Point mutations in a minibinder against odorant-binding protein 2

The starting design is a 64-residue minibinder whose three helices all rest against odorant-binding protein 2 from Microgastrinae. Every structure here is predicted, and every statement about binding is inferred from those models, with nothing measured.

Target sequence: MKSIIFLGVLLTVLISNKAEAKSVQKRECPFKKPFEANAPKCMDKISEENMGRMMQGNMDNDEIRCFVGCVFENAGFVKDNKVQMDKVREAVDNFVDDYKYSKEVGDQVYGVVSDCAPQAEKGANNCEVSSNLLICFKTNNKFT

Starting binder sequence: SVTDEDVDRVLAAHPVEAVRRRVFDFAIEALFGPEPPGPPREAELMGMLAERLYRSGILFPAAQ

Modelled complex:
């Protein structure tokens, strides 16, 4: 009985197109749309199980980290162990236009990525650079 | 704990596109947001839904 009632509440929240913002706080970021657009190109890099783990936010598996690396490479954000800040600027500008943010917010978000890039680039390969960048951005973006 | 029966009920009760969108929105918040996006039971459900959609070839339409 408790499980049935709990599941009924989850189903209602899950299907609502209206954001239940307080129970699942939305964070908009410039990587969301590029990630969604490029993830299909990288499906052969990840198992079913690790897809499920990644969708829960798990990044502590090398397969997951390299899936993120493949997506970021295909989006143009990382190449040859380097963050491509011209591609990042483009993604931030599109993001600002799409979500009606100010130029100031866009510059602040860009600045977070710019500040993260040197540390992220200490990674040994594109998998590490990409996941390092994501983790640093996740920790430091306070603007969106 | 979330069961396969729970997942079956969600998929039977809702359009697959709505489930896919919710799974993705949850994942983006989990990956790029500063905090866990919801309680552990919701995260478990989202992971199991993602596995089911992936197995069926419909998580990403172009990835079949």
């Amino acid at each position: 009985m408790k499980s049935i009632i709990f599941l009924g509440v989850l189903l209602t929240v899950l299907i609502s197109n209206k954001a239940e913002a307080k129970s699942v706080q939305k964070r908009e970021c410039p990587f969301k749309k590029p990630f969604e657009a490029n993830a299909p190109k990288c499906m052969d890099k990840i198992s079913e199980e690790n897809m499920g783990r990644m969708m829960q936010g798990n990044m502590d598996n090398d397969e997951i980290r390299c899936f993120v690396g493949c997506v970021f490479e295909n989006a143009g954000f990382v190449k040859d162990n380097k963050v491509q800040m011209d591609k990042v600027r483009e993604a931030v500008d599109n993001f600002v236009d799409d979500y009606k943010y100010s130029k100031e917010v866009g510059d602040q978000v860009y600045g977070v990525v710019s500040d993260c890039a040197p540390q992220a680039e200490k990674g040994a390969n594109n998998c590490e650079v990409s996941s390092n960048l994501l983790i640093c951005f996740k920790t430091n973006n306070k603007f969106t | 704990s979330v069961t396969d029966e729970d997942v079956d009920r969600v998929l039977a009760a809702h359009p697959v596109e709505a489930v896919r969108r919710r799974v993705f929105d949850f994942a983006i918040e989990a990956l790029f947001g500063p905090e866990p996006p919801g309680p552990p039971r919701e995260a478990e459900l989202m992971g199991m839904l993602a596995e089911r959609l992936y197995r069926s070839g419909i998580l990403f339409p172009a990835a079949q």

Binder helix 1 lies along target Leu7 and Leu11. On helix 2, binder Arg21 and Asp25 form salt bridges with target Glu36 and Lys32, while binder Leu31 and Phe32 meet largely nonpolar surfaces. Helix 3 faces target Glu48 and Met55, and the binder's tail reaches target Pro40 and Met43. This design is the first lead, and each mutant is made from the current lead and compared with it.

Ala62Asp changes a tail residue that only grazes target Pro40. Predicted stability is essentially unchanged, so the lead stays. The aspartate makes no lasting target contact, which probably leaves its charge in solvent.

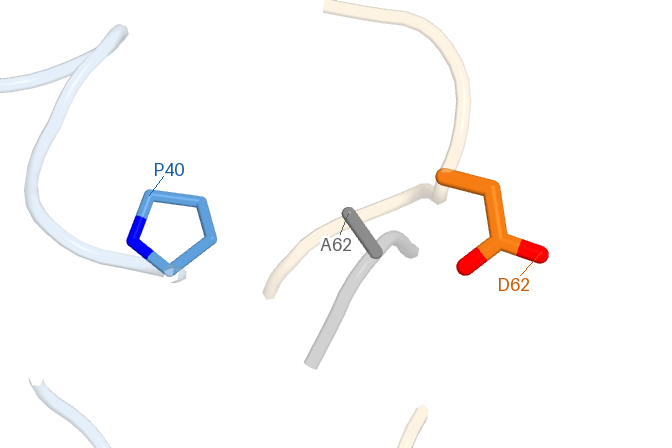
Binder Ala62Asp beside target Pro40, with the old side chain in gray, the new one in orange and the target in blue. Dashes in these pictures mark polar contacts in a single prediction; a bond that most other predictions lack is treated as absent in the text.

Phe32Met replaces a helix 2 ring seated among target Cys29, Phe31, Phe35, Phe72 and Leu134. The mutation is predicted to destabilize the complex. Methionine keeps these partners except Phe72, the binder shifts, and binder Leu31 leaves target Gly57. A flexible chain probably fills this aromatic pocket less well than a flat ring.

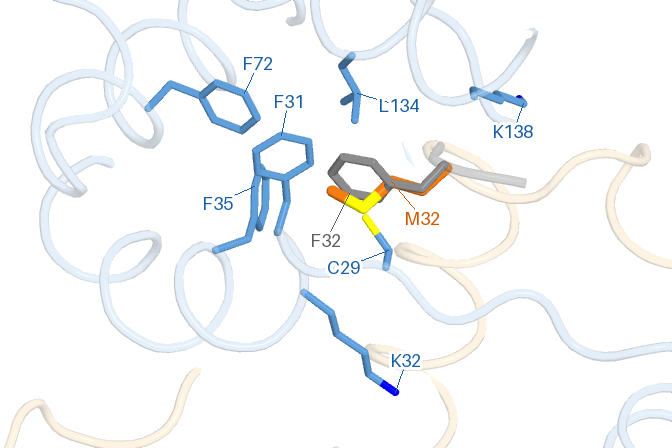
Binder Phe32Met among target Cys29, Phe31, Phe35, Phe72 and Leu134.

In the loop after helix 2, Pro34Trp alters a residue resting on target Arg27. A less stable complex is predicted. The mutant cannot be placed reliably, so its contacts offer no explanation, though added bulk or the loss of proline's rigidity may disturb the turn.

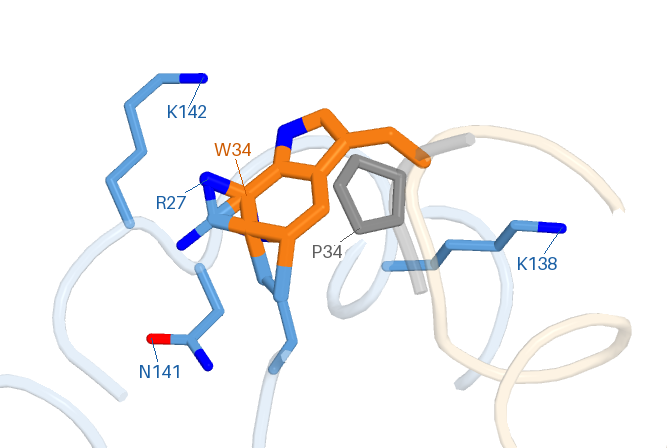
Binder Pro34Trp with target Arg27, Lys138, Asn141 and Lys142.

Leu31Gln puts an amide on helix 2 where leucine touches target Met54, Gly57 and Met59. It is predicted to destabilize the complex severely. No dependable binding arrangement emerges, and one plausible cause is the cost of burying a polar group against methionines.

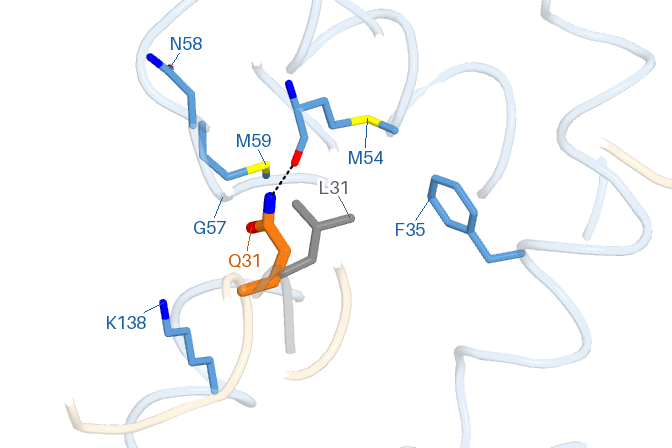
Binder Leu31Gln near target Met54, Gly57 and Met59.

Gly38His adds a side chain at a loop position with no regular target partner. The modelled complex is about as stable as before. Histidine also finds no partner, suggesting that it is accommodated outside the interface.

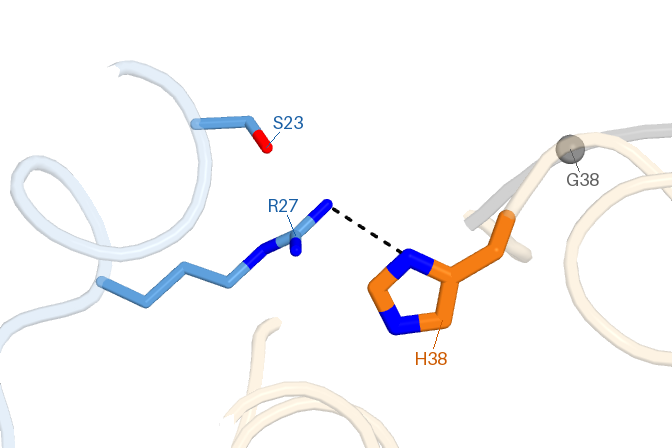
Binder Gly38His with target Ser23 and Arg27.

Phe24Leu shrinks a helix 2 residue that brushes target Glu36 and Met55. This mutation is predicted to stabilize the complex, and the mutant becomes the current lead. Leucine touches the same residues just as lightly. Elsewhere, binder Ala43 gains target Gln56, binder Tyr54 loses target Ser47, and binder Asp25 approaches the like charge of target Glu36. These mixed changes give no clear explanation, although a smaller side chain may let the helices settle more comfortably.

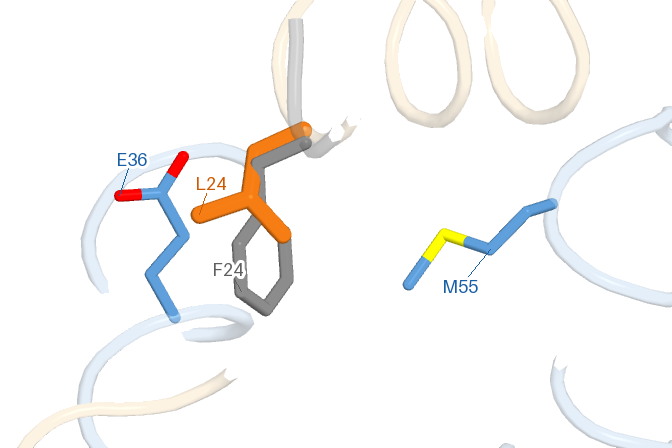
Binder Phe24Leu beside target Glu36 and Met55.

Just past helix 2, Gly33Ser replaces a glycine in faint contact with target Lys138. The prediction is destabilization. Serine adds nothing to that contact, while binder Leu31 loses target Met59 and binder Ala43 loses target Gln56. The turn may need backbone angles that glycine adopts more easily.

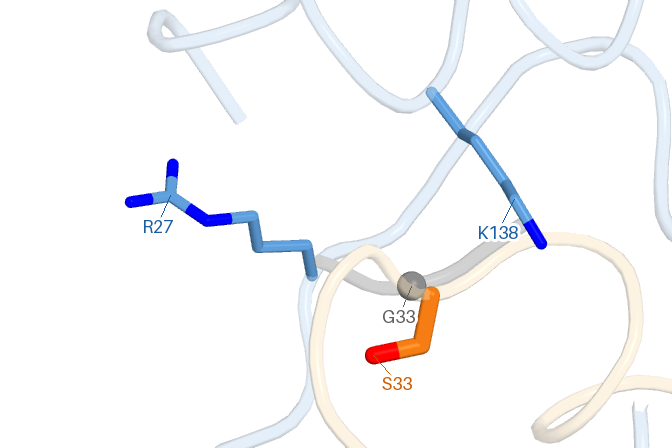
Binder Gly33Ser with target Arg27 and Lys138.

Ala27Leu enlarges a helix 2 residue lying against target Met55. Its predicted effect is neutral, and it is not kept. Leucine reaches target Met54 as well, but the binder moves, separating binder Leu59 from target Met55 and binder Phe60 from target Met51. Gains along the helix appear to be offset by losses elsewhere.

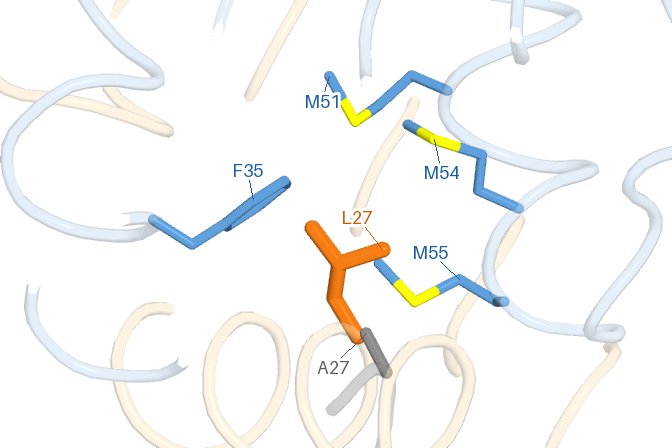
Binder Ala27Leu among target Phe35, Met51, Met54 and Met55.

Phe32Met is next made in the lead carrying Leu24, where the ring still contacts target Cys29, Phe31, Phe35, Phe72 and Leu134. Here it is predicted to destabilize the complex strongly. The binder shifts and methionine retains only Cys29 and Leu134. Losing the pocket's aromatic partners altogether may account for the larger penalty in this background.

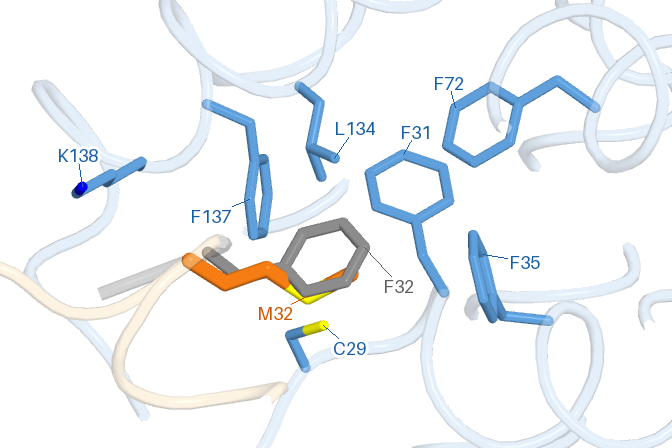
Binder Phe32Met with target Cys29, Phe31, Phe35, Phe72, Leu134 and Phe137.

Leu31Tyr introduces a phenol ring where the current lead touches target Met54 and Met59. The complex is predicted to lose stability. Tyrosine keeps both partners, adds target Gly57 and hydrogen bonds to the backbone of target Met54 and Asn58. However, the binder is displaced and its Phe32 loses target Phe72, so the extra bulk may cost more than the hydrogen bonds return.

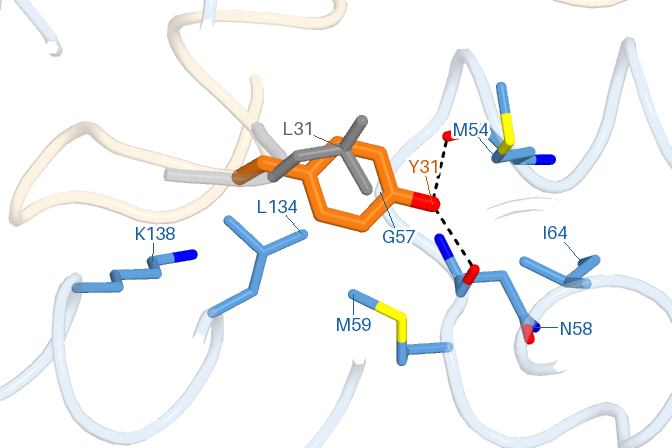
Binder Leu31Tyr near target Met54, Gly57, Asn58 and Met59.

Pro37Arg changes a loop proline that has no persistent contact with the target. It is predicted to destabilize the complex. Arginine has no such contact either, leaving the result unexplained by the interface; proline may help shape the link between helices 2 and 3.

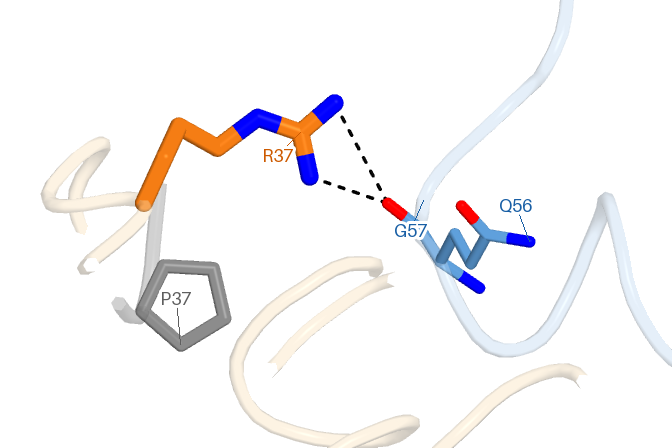
Binder Pro37Arg with target Gln56 and Gly57.

Phe32Arg substitutes a charged chain for the ring held by target Cys29, Phe31, Phe35, Phe72 and Leu134. Predicted stability stays about level, and the lead is unchanged. In a shifted arrangement, arginine leaves the pocket and lies against target Arg27, close to that residue's positive charge and that of target Lys138. Binder Arg20 gains a salt bridge to target Glu36, and binder Val23 and Leu24 meet target Met55. These contacts may compensate for the vacated pocket.

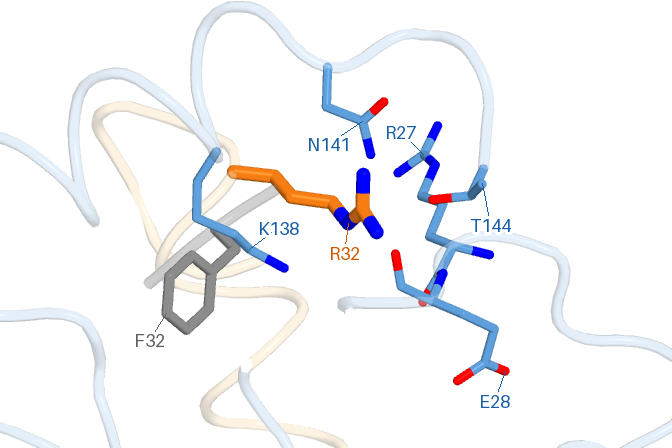
Binder Phe32Arg near target Arg27, Glu28 and Lys138, with the old binder superposed on the new pose.

On helix 3, Leu45Ile alters a residue with no consistent target contact in the current lead. Destabilization of the complex is predicted. Isoleucine likewise lacks a partner, so target contacts give no reason. Its branch near the backbone may suit the helix or the binder's own packing less well.

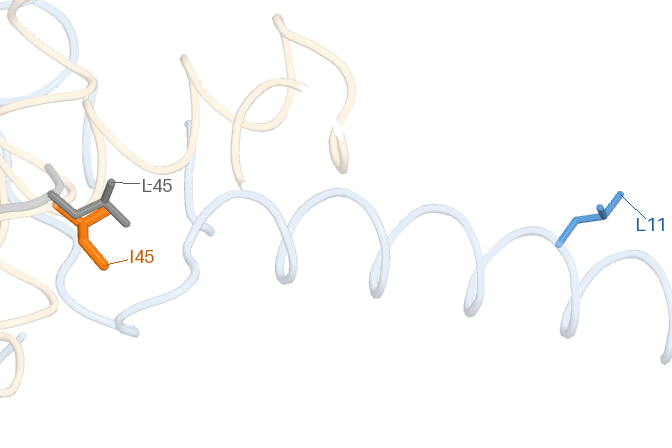
Binder Leu45Ile with target Leu11.

Ile58Asp places a charge in the loop after helix 3, where isoleucine has no settled contact with the target. The mutation is predicted to stabilize the complex greatly, and it joins Phe24Leu in the current lead. Aspartate does not engage the target either, but the binder repositions: its Asp6, Arg22 and Leu24 gain target Leu7, Leu14 and Glu36, respectively, while its Phe60 loses target Met51. The benefit seems indirect, perhaps through a different loop conformation.

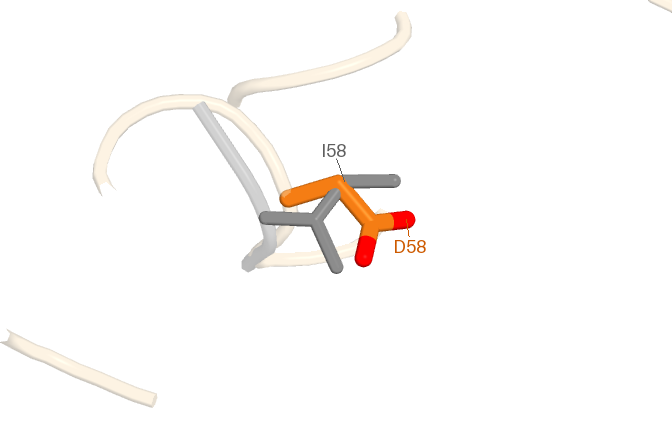
Binder Ile58Asp, with no target residue near enough to be drawn.

Val2Trp enlarges a residue near the binder's amino terminus that skims target Phe6. The prediction shows no appreciable change, and valine is retained. Tryptophan lies against target Leu7 and Leu10, but packing at a possibly mobile chain end appears to add little.

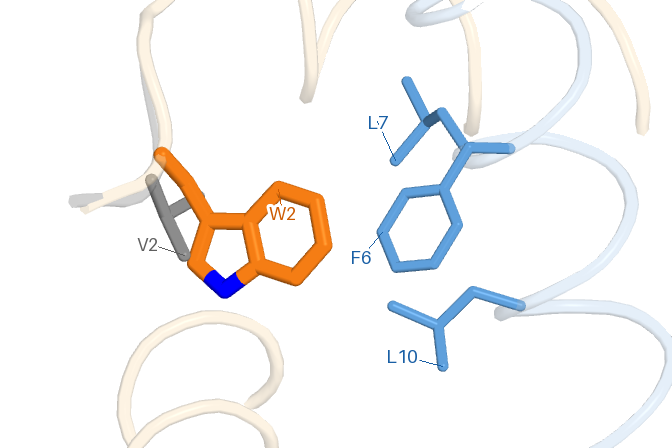
Binder Val2Trp beside target Phe6, Leu7 and Leu10.

His14Tyr replaces a loop residue that now rests on target Leu14 and Ile15. The mutant and the current lead are comparable in predicted stability, and the lead stands. Tyrosine holds neither contact, implying that this position contributes little.

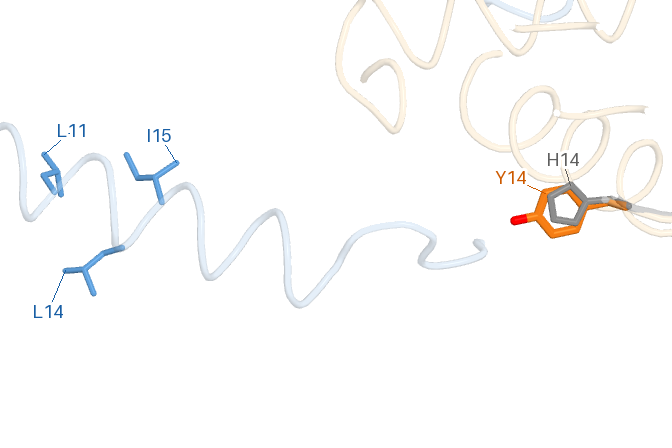
Binder His14Tyr with target Leu11, Leu14 and Ile15.

Phe32Leu swaps in a branched aliphatic chain for the ring touching target Cys29, Phe31, Phe35, Phe72 and Leu134. A large destabilization is predicted. Leucine stays in the pocket and adds target Lys32 but misses Phe72, and the shifted binder loses the salt bridge from its Arg21 to target Glu36. Like methionine, leucine seems to fill the pocket incompletely, without the compensating arrangement seen with arginine.

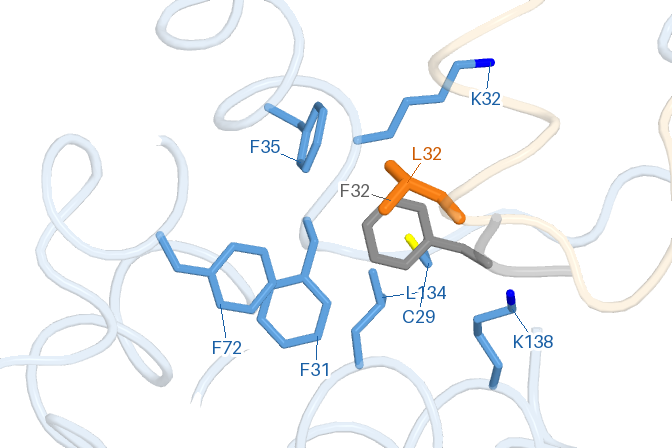
Binder Phe32Leu among target Cys29, Phe31, Lys32, Phe35, Phe72 and Leu134.

Glu51Met changes a helix 3 glutamate lying against target Glu48, which is also negatively charged. This is predicted to stabilize the complex, and the mutation is kept. The new methionine contacts target Glu48 and Met51. Binder Phe26 and Ala30 gain target Met55 as binder Ala50 loses it, and binder Leu31 trades target Gly57 and Met59 for Leu134. Relief of charge repulsion and added nonpolar packing probably both contribute.

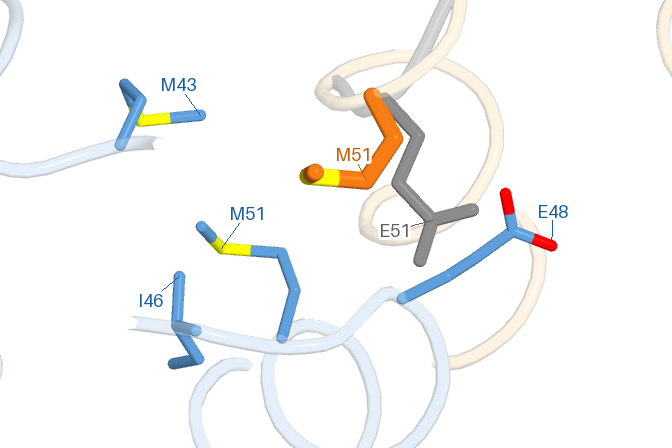
Binder Glu51Met near target Met43, Ile46, Glu48 and Met51, with the old binder superposed on the new pose.

The best design overall is Phe24Leu/Glu51Met/Ile58Asp. Its complex is predicted to be far more stable than the starting one, and its interface is modelled with confidence.

Final binder sequence: SVTDEDVDRVLAAHPVEAVRRRVLDFAIEALFGPEPPGPPREAELMGMLAMRLYRSGDLFPAAQ

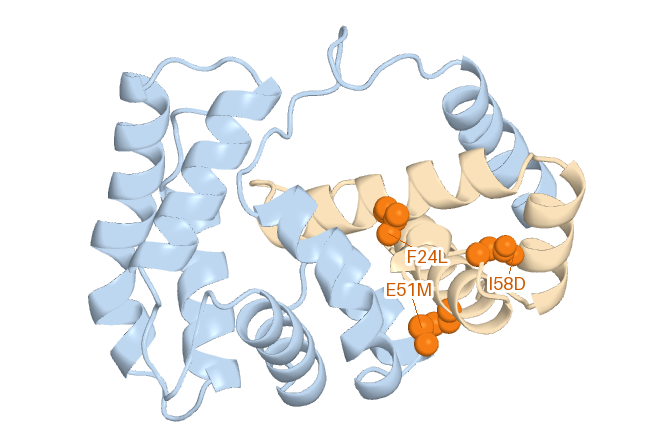
The whole final complex, with the target in pale blue, the binder in pale orange and the side chains changed by Phe24Leu/Glu51Met/Ile58Asp as orange spheres.

For this target, the predictions favor a binder anchored by the end of helix 2, with leucine at position 31 against target Met54 and phenylalanine at 32 reaching target Phe72. Glutamine or tyrosine at 31 and methionine or leucine at 32 are disfavored, while arginine at 32 only breaks even, in a different arrangement. Around this anchor, the final model has nonpolar binder residues covering target Met55, binder Tyr54, Leu59 and Phe60 on target Met43, and salt bridges from binder Arg21, Asp25, Glu29 and Arg55 to target Glu36, Lys32, Arg27 and Glu48, respectively. Most of these supporting positions are untested by mutation.

The predictions also favor leucine over phenylalanine at binder position 24, methionine over a negative charge at 51, and aspartate over isoleucine at 58. Binder Gly33, Pro34, Pro37 and Leu45 are best retained, since the substitution tried at each lowers predicted stability, even where target contact is slight or absent. Enlarging a side chain merely to add contacts brings no predicted gain at binder positions 2 and 27, and carries a penalty at 31.